Scientist: The starting design is an 86-residue minibinder against a LuxR family regulatory protein from a Deltaproteobacteria bacterium.

Target: MPSRESKVYRPMITRRERSILYLLAEGYKNEEIAEELTISEKTVKGTQANLMRKWKAPNVSSVIDHALEEGWITVYGVLESRFSKRDAQAN

Starting design: SEVEREIDSIEEELFDVVKRFRRSRSDEEDRRLIEELEELLRRVQRTVDDNPDLSDDNKWNLNLLGILIEKLRKQVIRQIERRARQ

This is the structural model for those sequences.
């Protein structure tokens, strides 16, 4: 049952945007993100620039900080993603 | 490297704190978690201060850990405040 007010205050981010945010938090470079998601590096840069502009974030750390503050990504989610990456790479 | 091992150690301890916070049912446990988070933040600061020639990757990871630790610390404090209002 949708609330009449909650959607106005918390506009959704796309699944791609959320995936890019987690990969940025893992320390991936734009080329590595493009490779991981099978999209162009220009698409990664464009998405990143759009998030920076939309959120008035001067750098990637500020984008991640804002995403955490708004709940688009979580401390648990970032840590879980980073540990999953390390386990896969160690094997 | 010693810096990378310390970063990994801080991150592992932080992940343990997050899991314990998700299960926490008491202000006493939450206060212990705050103390552990404050120590983890001091460890991050010491690692930065003691290593002026950090690699870009190590700088990134230490900065991220600082952000995550502080966000979690604020969440734990808010939980204690929330219970106090009930």
């Amino acid at each position: 049952m949708p609330s009449r007010e909650s959607k106005v205050y918390r506009p959704m981010i796309t699944r791609r945007e959320r995936s890019i945010l987690y990969l940025l938090a893992e320390g991936y470079k734009n080329e590595e993100i493009a490779e991981e998601l099978t999209i162009s590096e220009k698409t990664v840069k464009g998405t990143q620039a759009n998030l920076m502009r939309k959120w008035k974030a001067p750098n990637v750390s500020s984008v991640i900080d804002h995403a955490l503050e708004e709940g688009w990504i979580t401390v648990y989610g970032v840590l879980e993603s980073r540990f999953s990456k390390r386990d896969a790479q160690a094997n | 490297s010693e810096v990378e091992r310390e970063i990994d150690s801080i991150e592992e301890e932080l992940f343990d704190v997050v899991k314990r916070f998700r299960r926490s049912r008491s202000d006493e446990e939450d206060r212990r978690l705050i103390e552990e988070l404050e120590e983890l933040l001091r460890r991050v600061q010491r690692t930065v201060d003691d290593n002026p020639d950090l690699s870009d990757d190590n700088k990134w990871n230490l900065n991220l850990l600082g952000i995550l630790i502080e966000k979690l610390r604020k969440q734990v404090i808010r939980q204690i405040e929330r219970r106090a209002r009930q």

How does the binder sit?

Colleague: All structures and binding outcomes here come from computation, with none measured experimentally. The binder lies against a mostly helical surface, using helices 1 and 3. On helix 1, L14, F15, V18 and R22 cover a patch around target Y76, L79 and F83. Binder D8 forms a salt bridge with target R86, and binder E11 with target R82 and R86.

On helix 3, W60 rests against target V60, S61 and I64, and binder L64 against target A25 and R82. Binder L68 nestles among target L68, V75, V78 and L79, while binder K71 pairs with the target's acidic D65 and E69.

Scientist: Could the binder edits R46→K + I69→A + K71→R give a tighter hold on the target?

Colleague: Yes, a tighter hold is predicted, and this becomes the working design. Binder positions 46 and 69 make no lasting target contact before or after. R71 keeps lysine's salt bridges to target D65 and E69, while its packing shifts from D65 to E69. Binder V18 also gains contact with target V75, and binder I67 with target S61. Position 71 is a plausible source, but the edits come together, so none earns individual credit.

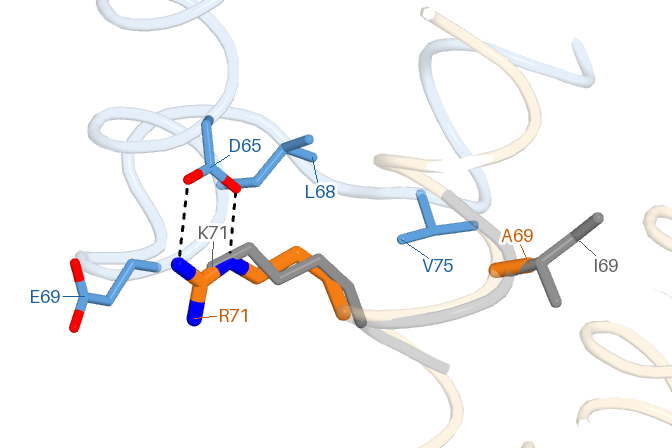
Binder edits K71→R and I69→A, with old side chains gray, new ones orange, and target D65, L68, E69 and V75 blue. The close-ups each come from a single predicted structure, whose polar contacts are dashed; the text follows the consensus of the predictions, so the two can differ.

Scientist: What's the effect of E12→R + N63→H + L68→Q on binding?

Colleague: Strongly negative in the prediction, with no reliable placement of the binder. In the working design, E12 pairs with target R86, N63 hydrogen-bonds to target S61, and L68 sits among hydrophobic target side chains. Burying polar glutamine there could be costly, as could facing one arginine with another, but this step cannot separate them.

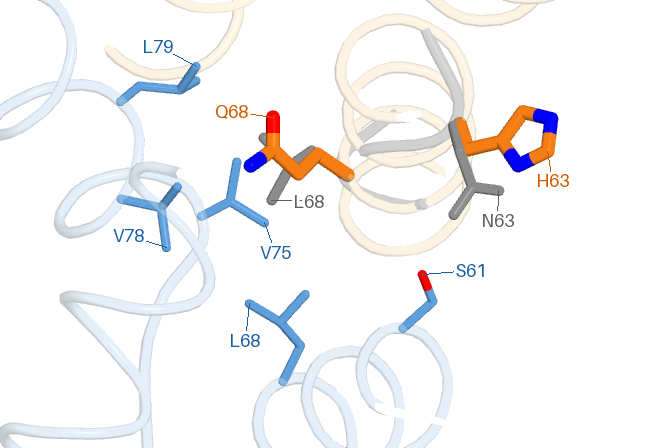
L68→Q and N63→H laid onto the working design's pose, beside target S61, L68, V75, V78 and L79.

Scientist: Is K19→Y + N63→L + R71→K favourable for binding?

Colleague: No, it is predicted to be very unfavourable. Binder L63 still touches target S61 but cannot make asparagine's side-chain hydrogen bond, and Y19 loses a faint contact with target Y76. Binder K71 keeps the salt bridges, although the contacts recently gained by V18 and I67 disappear. The lost hydrogen bond and the return to lysine may both contribute.

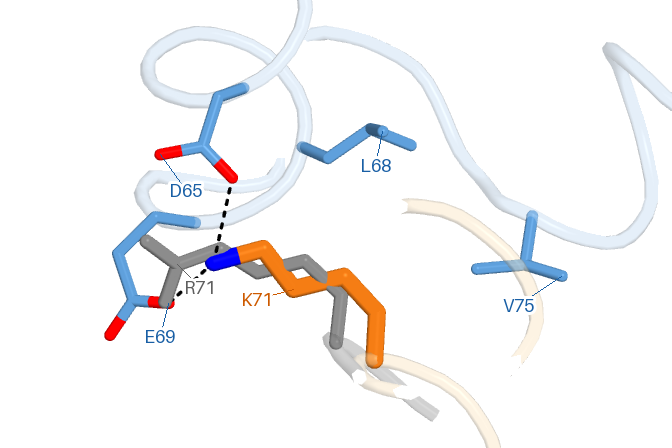
R71→K beside target D65, L68, E69 and V75.

Scientist: Rate L14→R as positive, negative or null for affinity.

Colleague: Negative, most likely, and by a large predicted margin. Binder L14 lies against target L79, and with arginine there is no dependable bound arrangement. Since this edit stands alone, I infer that this hydrophobic spot poorly tolerates a long, charged side chain, which would have to shed water to fit.

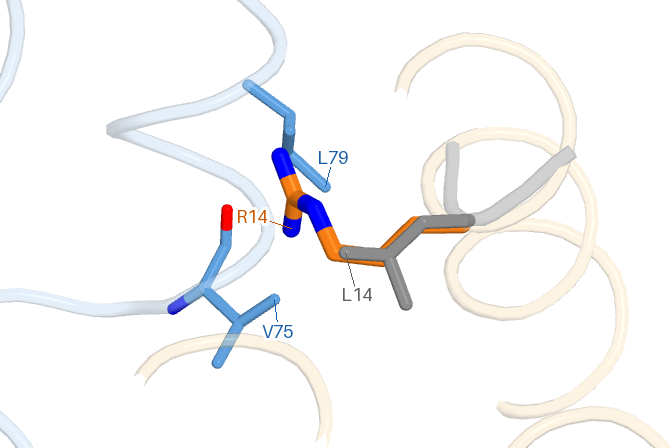
L14→R laid onto the working design's pose, beside target V75 and L79.

Scientist: Could F15→I + L64→P + I67→Y tighten the hold?

Colleague: No, a far looser hold is expected, and the binder's placement becomes uncertain. The edits alter F15's broad contact around target Y76 and F83, L64's with target A25 and R82, and I67's with target S61 and D65. Proline lacks the backbone hydrogen that a helix uses for bonding, so it may distort helix 3, though either other edit could also hurt.

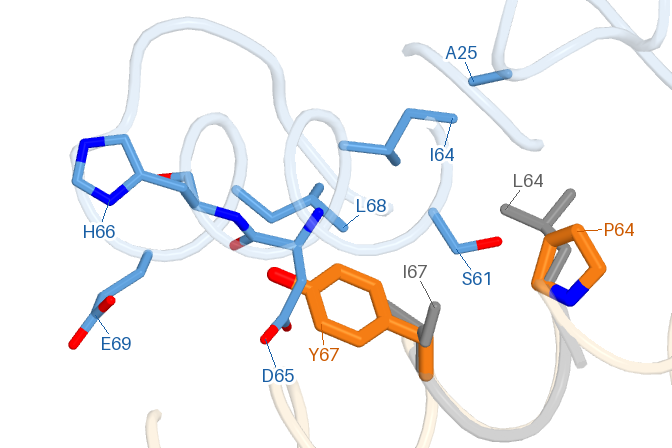
I67→Y and L64→P laid onto the working design's pose, with target residues including A25, S61, I64 and D65.

Scientist: What does F15→W do to binding?

Colleague: Neutral, as modelled. Tryptophan covers the same target residues as phenylalanine: Y76, L79, E80 and F83. Nearby, binder V18 trades target V75 for L79. The site appears to accept a larger aromatic ring without rewarding it, so the working design keeps F15.

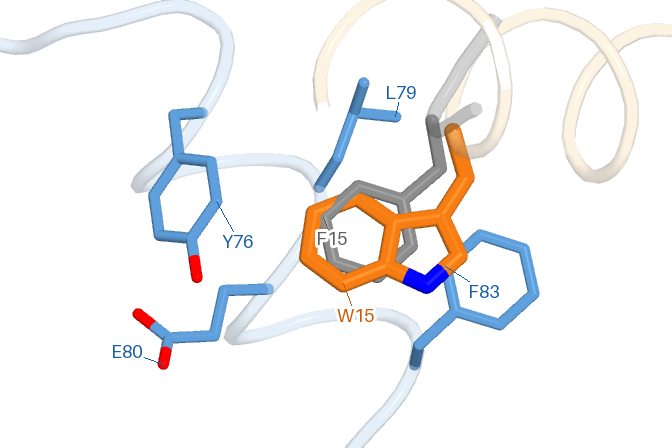
F15→W beside target Y76, L79, E80 and F83.

Scientist: Would you call R22→L a favourable edit?

Colleague: Neither favourable nor harmful, by prediction, so R22 stays. Both side chains lean on target Y76. That suggests arginine serves here mainly as a packing surface, which leucine can supply without a charge.

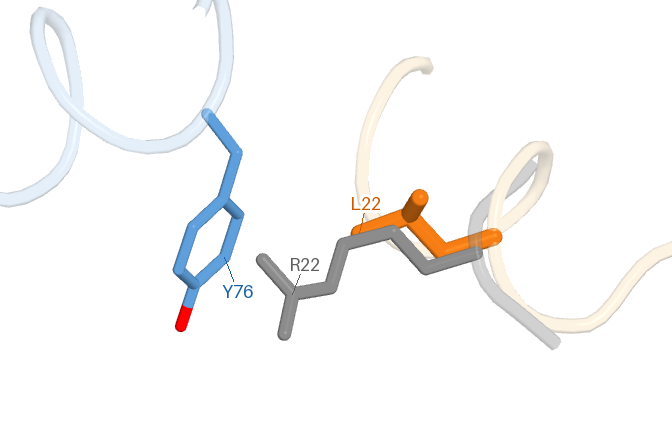
R22→L beside target Y76.

Scientist: How do you rate L64→A for affinity?

Colleague: Sharply negative, according to the computation. Binder L64 reaches target A25 and R82, whereas the alanine variant finds no convincing way to sit. Alanine suits helices well, so the likelier cause is the loss of leucine's hydrophobic bulk from the interface.

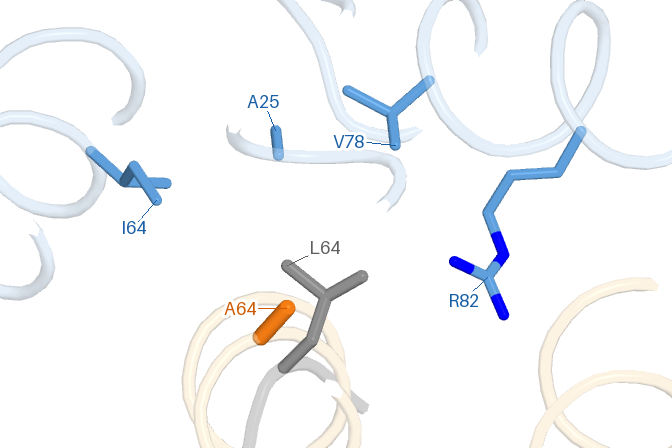
L64→A beside target A25, I64, V78 and R82.

Scientist: Might F15→Y + L68→K + R71→L give a tighter hold?

Colleague: No, the predicted hold is much looser, with no trustworthy arrangement to inspect. Lysine puts a charge where binder L68 meets target leucines and valines, while leucine at 71 cannot pair with target D65 or E69. Both look mismatched, though their effects cannot be separated from that of the added hydroxyl at binder position 15.

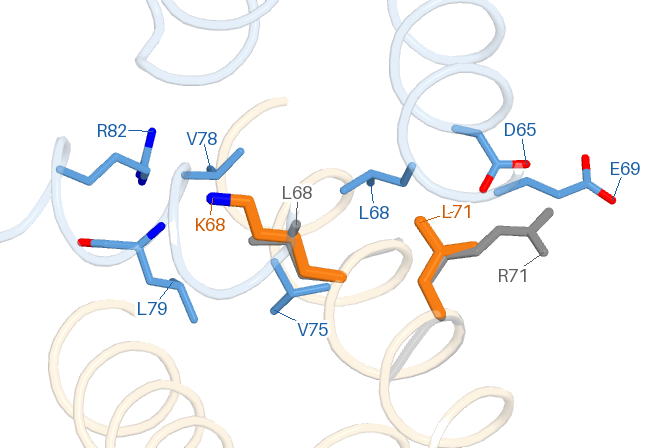
L68→K and R71→L laid onto the working design's pose, with target residues including D65, L68, E69, V75 and L79.

Scientist: What's the effect of E12→P + F15→Y + I67→V?

Colleague: Heavily negative for predicted binding. Binder P12 still touches target F83 but loses the salt bridge to R86. Binder V67 keeps target D65 but loses S61, and binder V18 slips off target V75. Y15 retains phenylalanine's partners. Proline may also strain helix 1, though its share of the damage is unresolved.

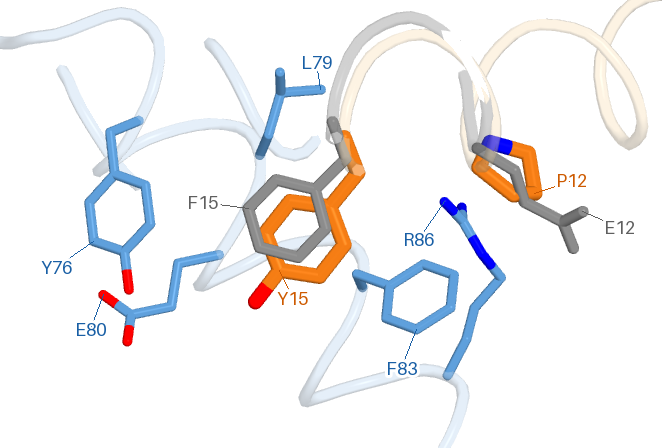
F15→Y and E12→P beside target Y76, L79, E80, F83 and R86.

Scientist: Is W60→Y favourable for binding the target?

Colleague: No, it is computed to be unfavourable. In the working design, W60 spans target A25, G27, S61 and I64. Tyrosine keeps only G27 of these and adds a hydrogen bond to the backbone of target L24. Binder D57 also gains a salt bridge to target K29, and binder E11 packs against target R82. Tryptophan's broad ring surface seems worth more than those gains.

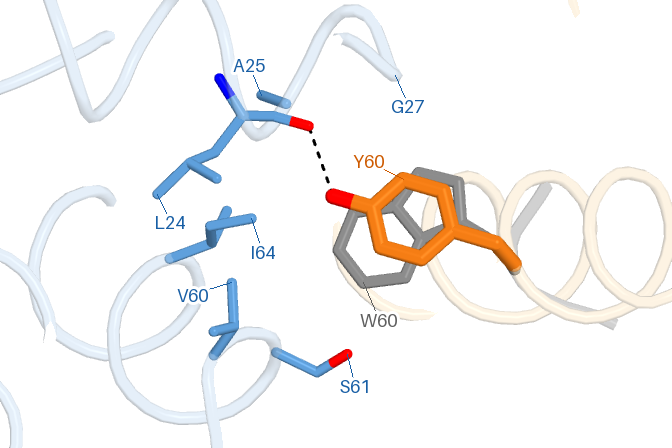
W60→Y beside target L24, A25, G27, V60, S61 and I64.

Scientist: Rate E11→Q + E12→K + L64→A for affinity.

Colleague: Most likely negative, with a large predicted loss. Binder positions 11 and 12 give up their salt bridges to the target's R82 and R86 patch, and A64 only grazes target E26 and R82. The binder shifts, bringing its N61 and L65 onto target F83 while breaking the links from its D8 to target R86 and its N63 to target S61. L64→A is very damaging alone, so the cost of removing the acids remains unclear.

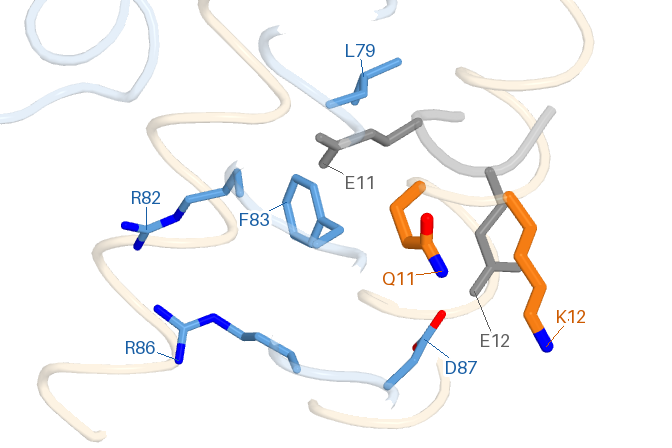
E11→Q and E12→K beside target L79, R82, F83, R86 and D87.

Scientist: Could E11→D + R22→L + R71→M strengthen the hold?

Colleague: No, the modelled hold is looser. The shorter binder D11 still pairs with target R82 but no longer reaches R86, L79 or F83. Binder M71 lies against target L68, E69 and V75 without arginine's salt bridges. L22 keeps target Y76 and is neutral alone, which points toward position 11, position 71 or both.

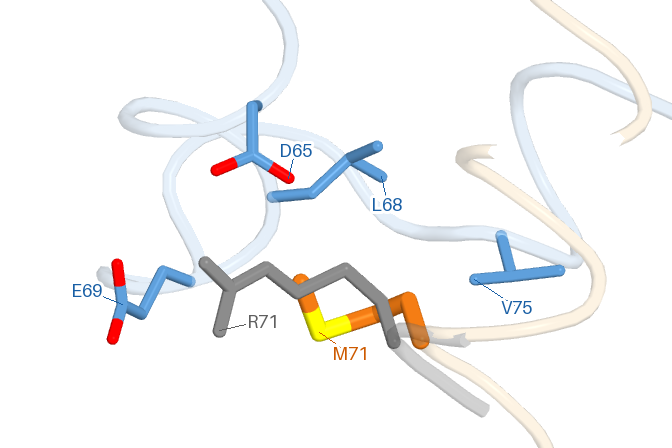
R71→M beside target D65, L68, E69 and V75.

Scientist: What's the effect of R85→A?

Colleague: Neutral, the prediction says. This position near the end of binder helix 3 has no sustained target contact as either residue, so there is presumably little to gain or lose. The working design is unchanged.

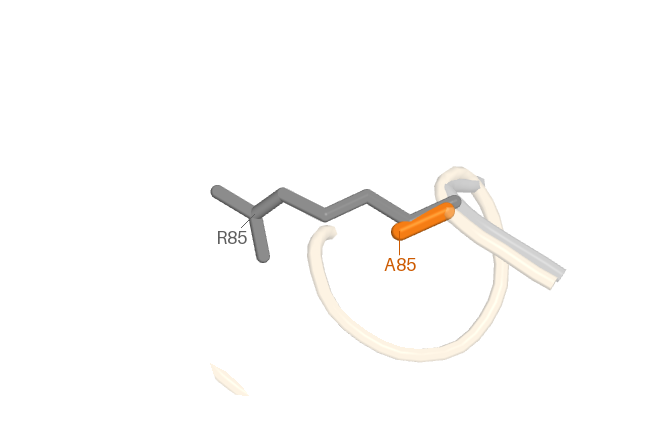
R85→A, with no target residue close enough to be drawn.

Scientist: Could you say whether R71→Q is favourable?

Colleague: Yes, it is predicted to be favourable, and Q71 joins the working design. Glutamine replaces the salt bridges to target D65 and E69 with hydrogen bonds and stays against target L68 and E69. Binder R78 now pairs with target E69, binder D57 pairs with target K29, and binder E11 packs against target R82, although binder N61 and L64 lose touch with that arginine. A positive charge at 71 is evidently dispensable. Perhaps the smaller amide satisfies the acids while letting R78 approach.

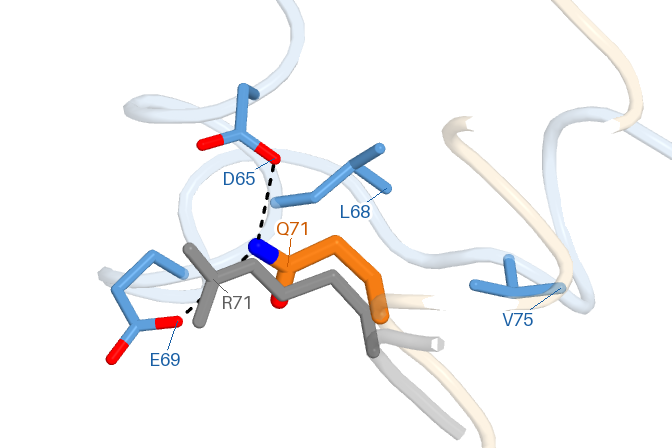
R71→Q beside target D65, L68, E69 and V75.

Scientist: Is L14→M positive, negative or null for affinity?

Colleague: Null, most likely, on the computed comparison, so L14 stays. Methionine preserves the contact with target L79, though binder V18 loses target V75. Set beside the arginine result, this suggests that position 14 needs hydrophobic character more than leucine's exact shape.

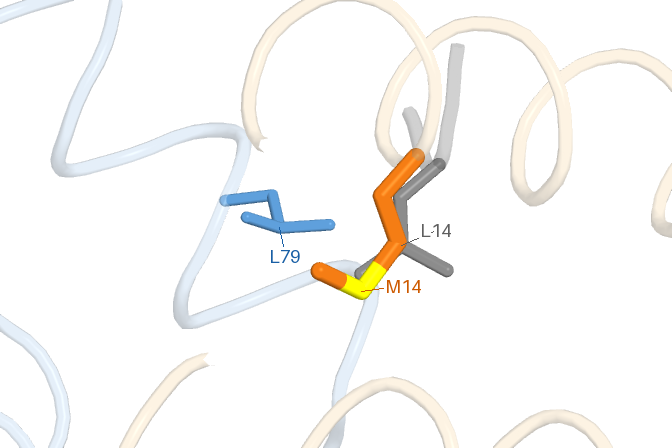
L14→M beside target L79.

Scientist: Could K74→H give the binder a tighter hold?

Colleague: No, a looser hold is predicted. Binder K74 only brushes target E69, and histidine makes no persistent contact. So small a contact change does not explain the loss well. Lysine may offer longer-range attraction to the acidic patch that mostly uncharged histidine lacks.

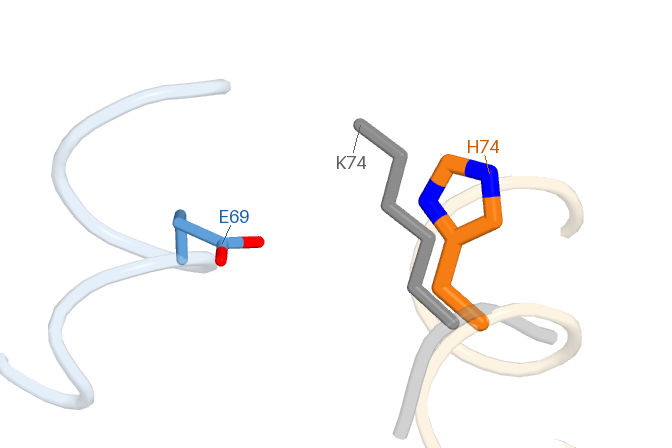
K74→H beside target E69.

Scientist: What does I67→Q + Q71→W + L72→I do to binding?

Colleague: The expected effect is strongly negative. Binder W71 contacts target L68, E69 and V75 but loses the hydrogen bonds to D65 and E69. Binder Q67 hydrogen-bonds to target S61, while binder N63 stops doing so. I72 keeps leucine's contact with target V75. Elsewhere, binder L64 trades target A25 for R82, among other rearrangements. Losing the polar partner for the target's acids may matter, but no edit is isolated.

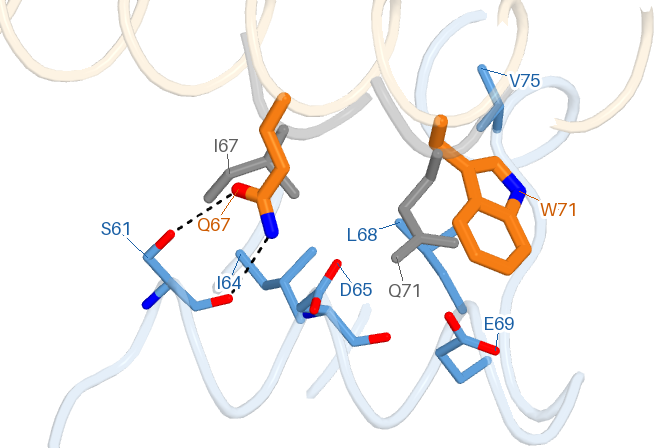
Q71→W and I67→Q beside target S61, I64, D65, L68, E69 and V75.

Scientist: Is D53→N favourable for binding?

Colleague: It is predicted to be neutral, neither helping nor harming, and is not kept. Position 53 lies in a binder loop, where neither the acid nor the amide steadily engages the target.

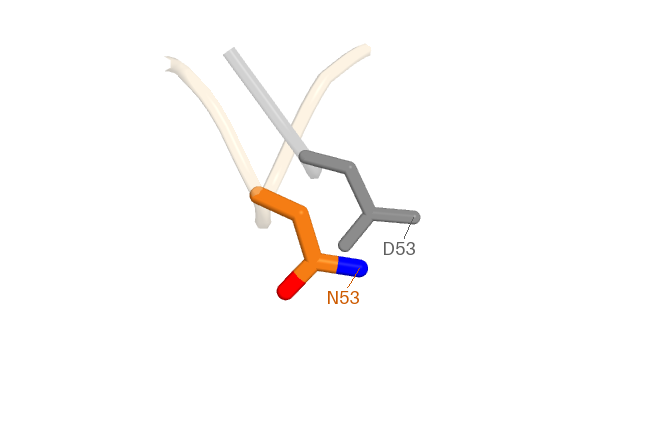
D53→N, with no target residue near enough to be drawn.

Scientist: Which design comes out best overall?

Colleague: The working design carrying R46→K + I69→A + K71→Q, with position 71 reached by way of arginine. Its predicted binding is far better than the starting design's, and its interface is modelled with confidence.

Final design: SEVEREIDSIEEELFDVVKRFRRSRSDEEDRRLIEELEELLRRVQKTVDDNPDLSDDNKWNLNLLGILAEQLRKQVIRQIERRARQ

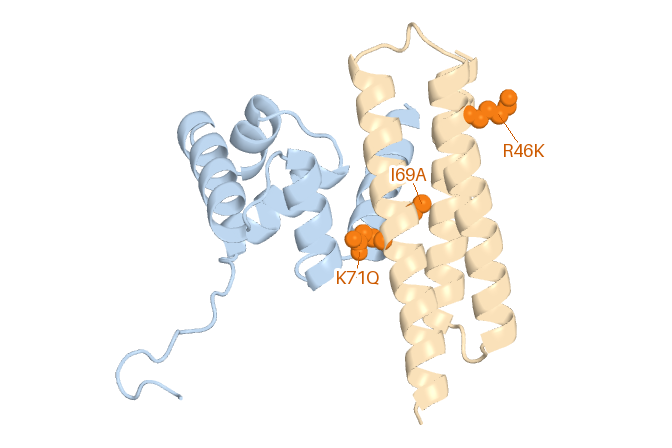
The whole final complex, with the target pale blue, the binder pale orange, and side chains that differ from the start as orange spheres.

Scientist: So what does this target want from a binder?

Colleague: The predictions favour a hydrophobic centre with polar partners around it. Single edits give the clearest guidance: leucine or methionine at binder position 14 against target L79, leucine's bulk at 64 against target A25, and tryptophan over tyrosine at 60 near target S61. Binder position 15 takes phenylalanine or tryptophan against target Y76 and F83. Keeping binder L68 in its hydrophobic pocket, along with N63 and I67 beside target S61, also looks sensible, though that evidence comes from combined edits.

Facing target D65 and E69, the predictions prefer glutamine at binder position 71, with K74 and R78 nearby. Facing target R82 and R86, they support glutamates at binder positions 11 and 12, again on combined evidence. Binder positions 22, 53 and 85 tolerate the replacements tried.

They argue against putting charge into the hydrophobic centre or shrinking its side chains and, less directly, against proline in the contacting helices or a hydrophobic residue at 71. An added hydrogen bond or salt bridge need not improve predicted binding when broad packing is lost with it.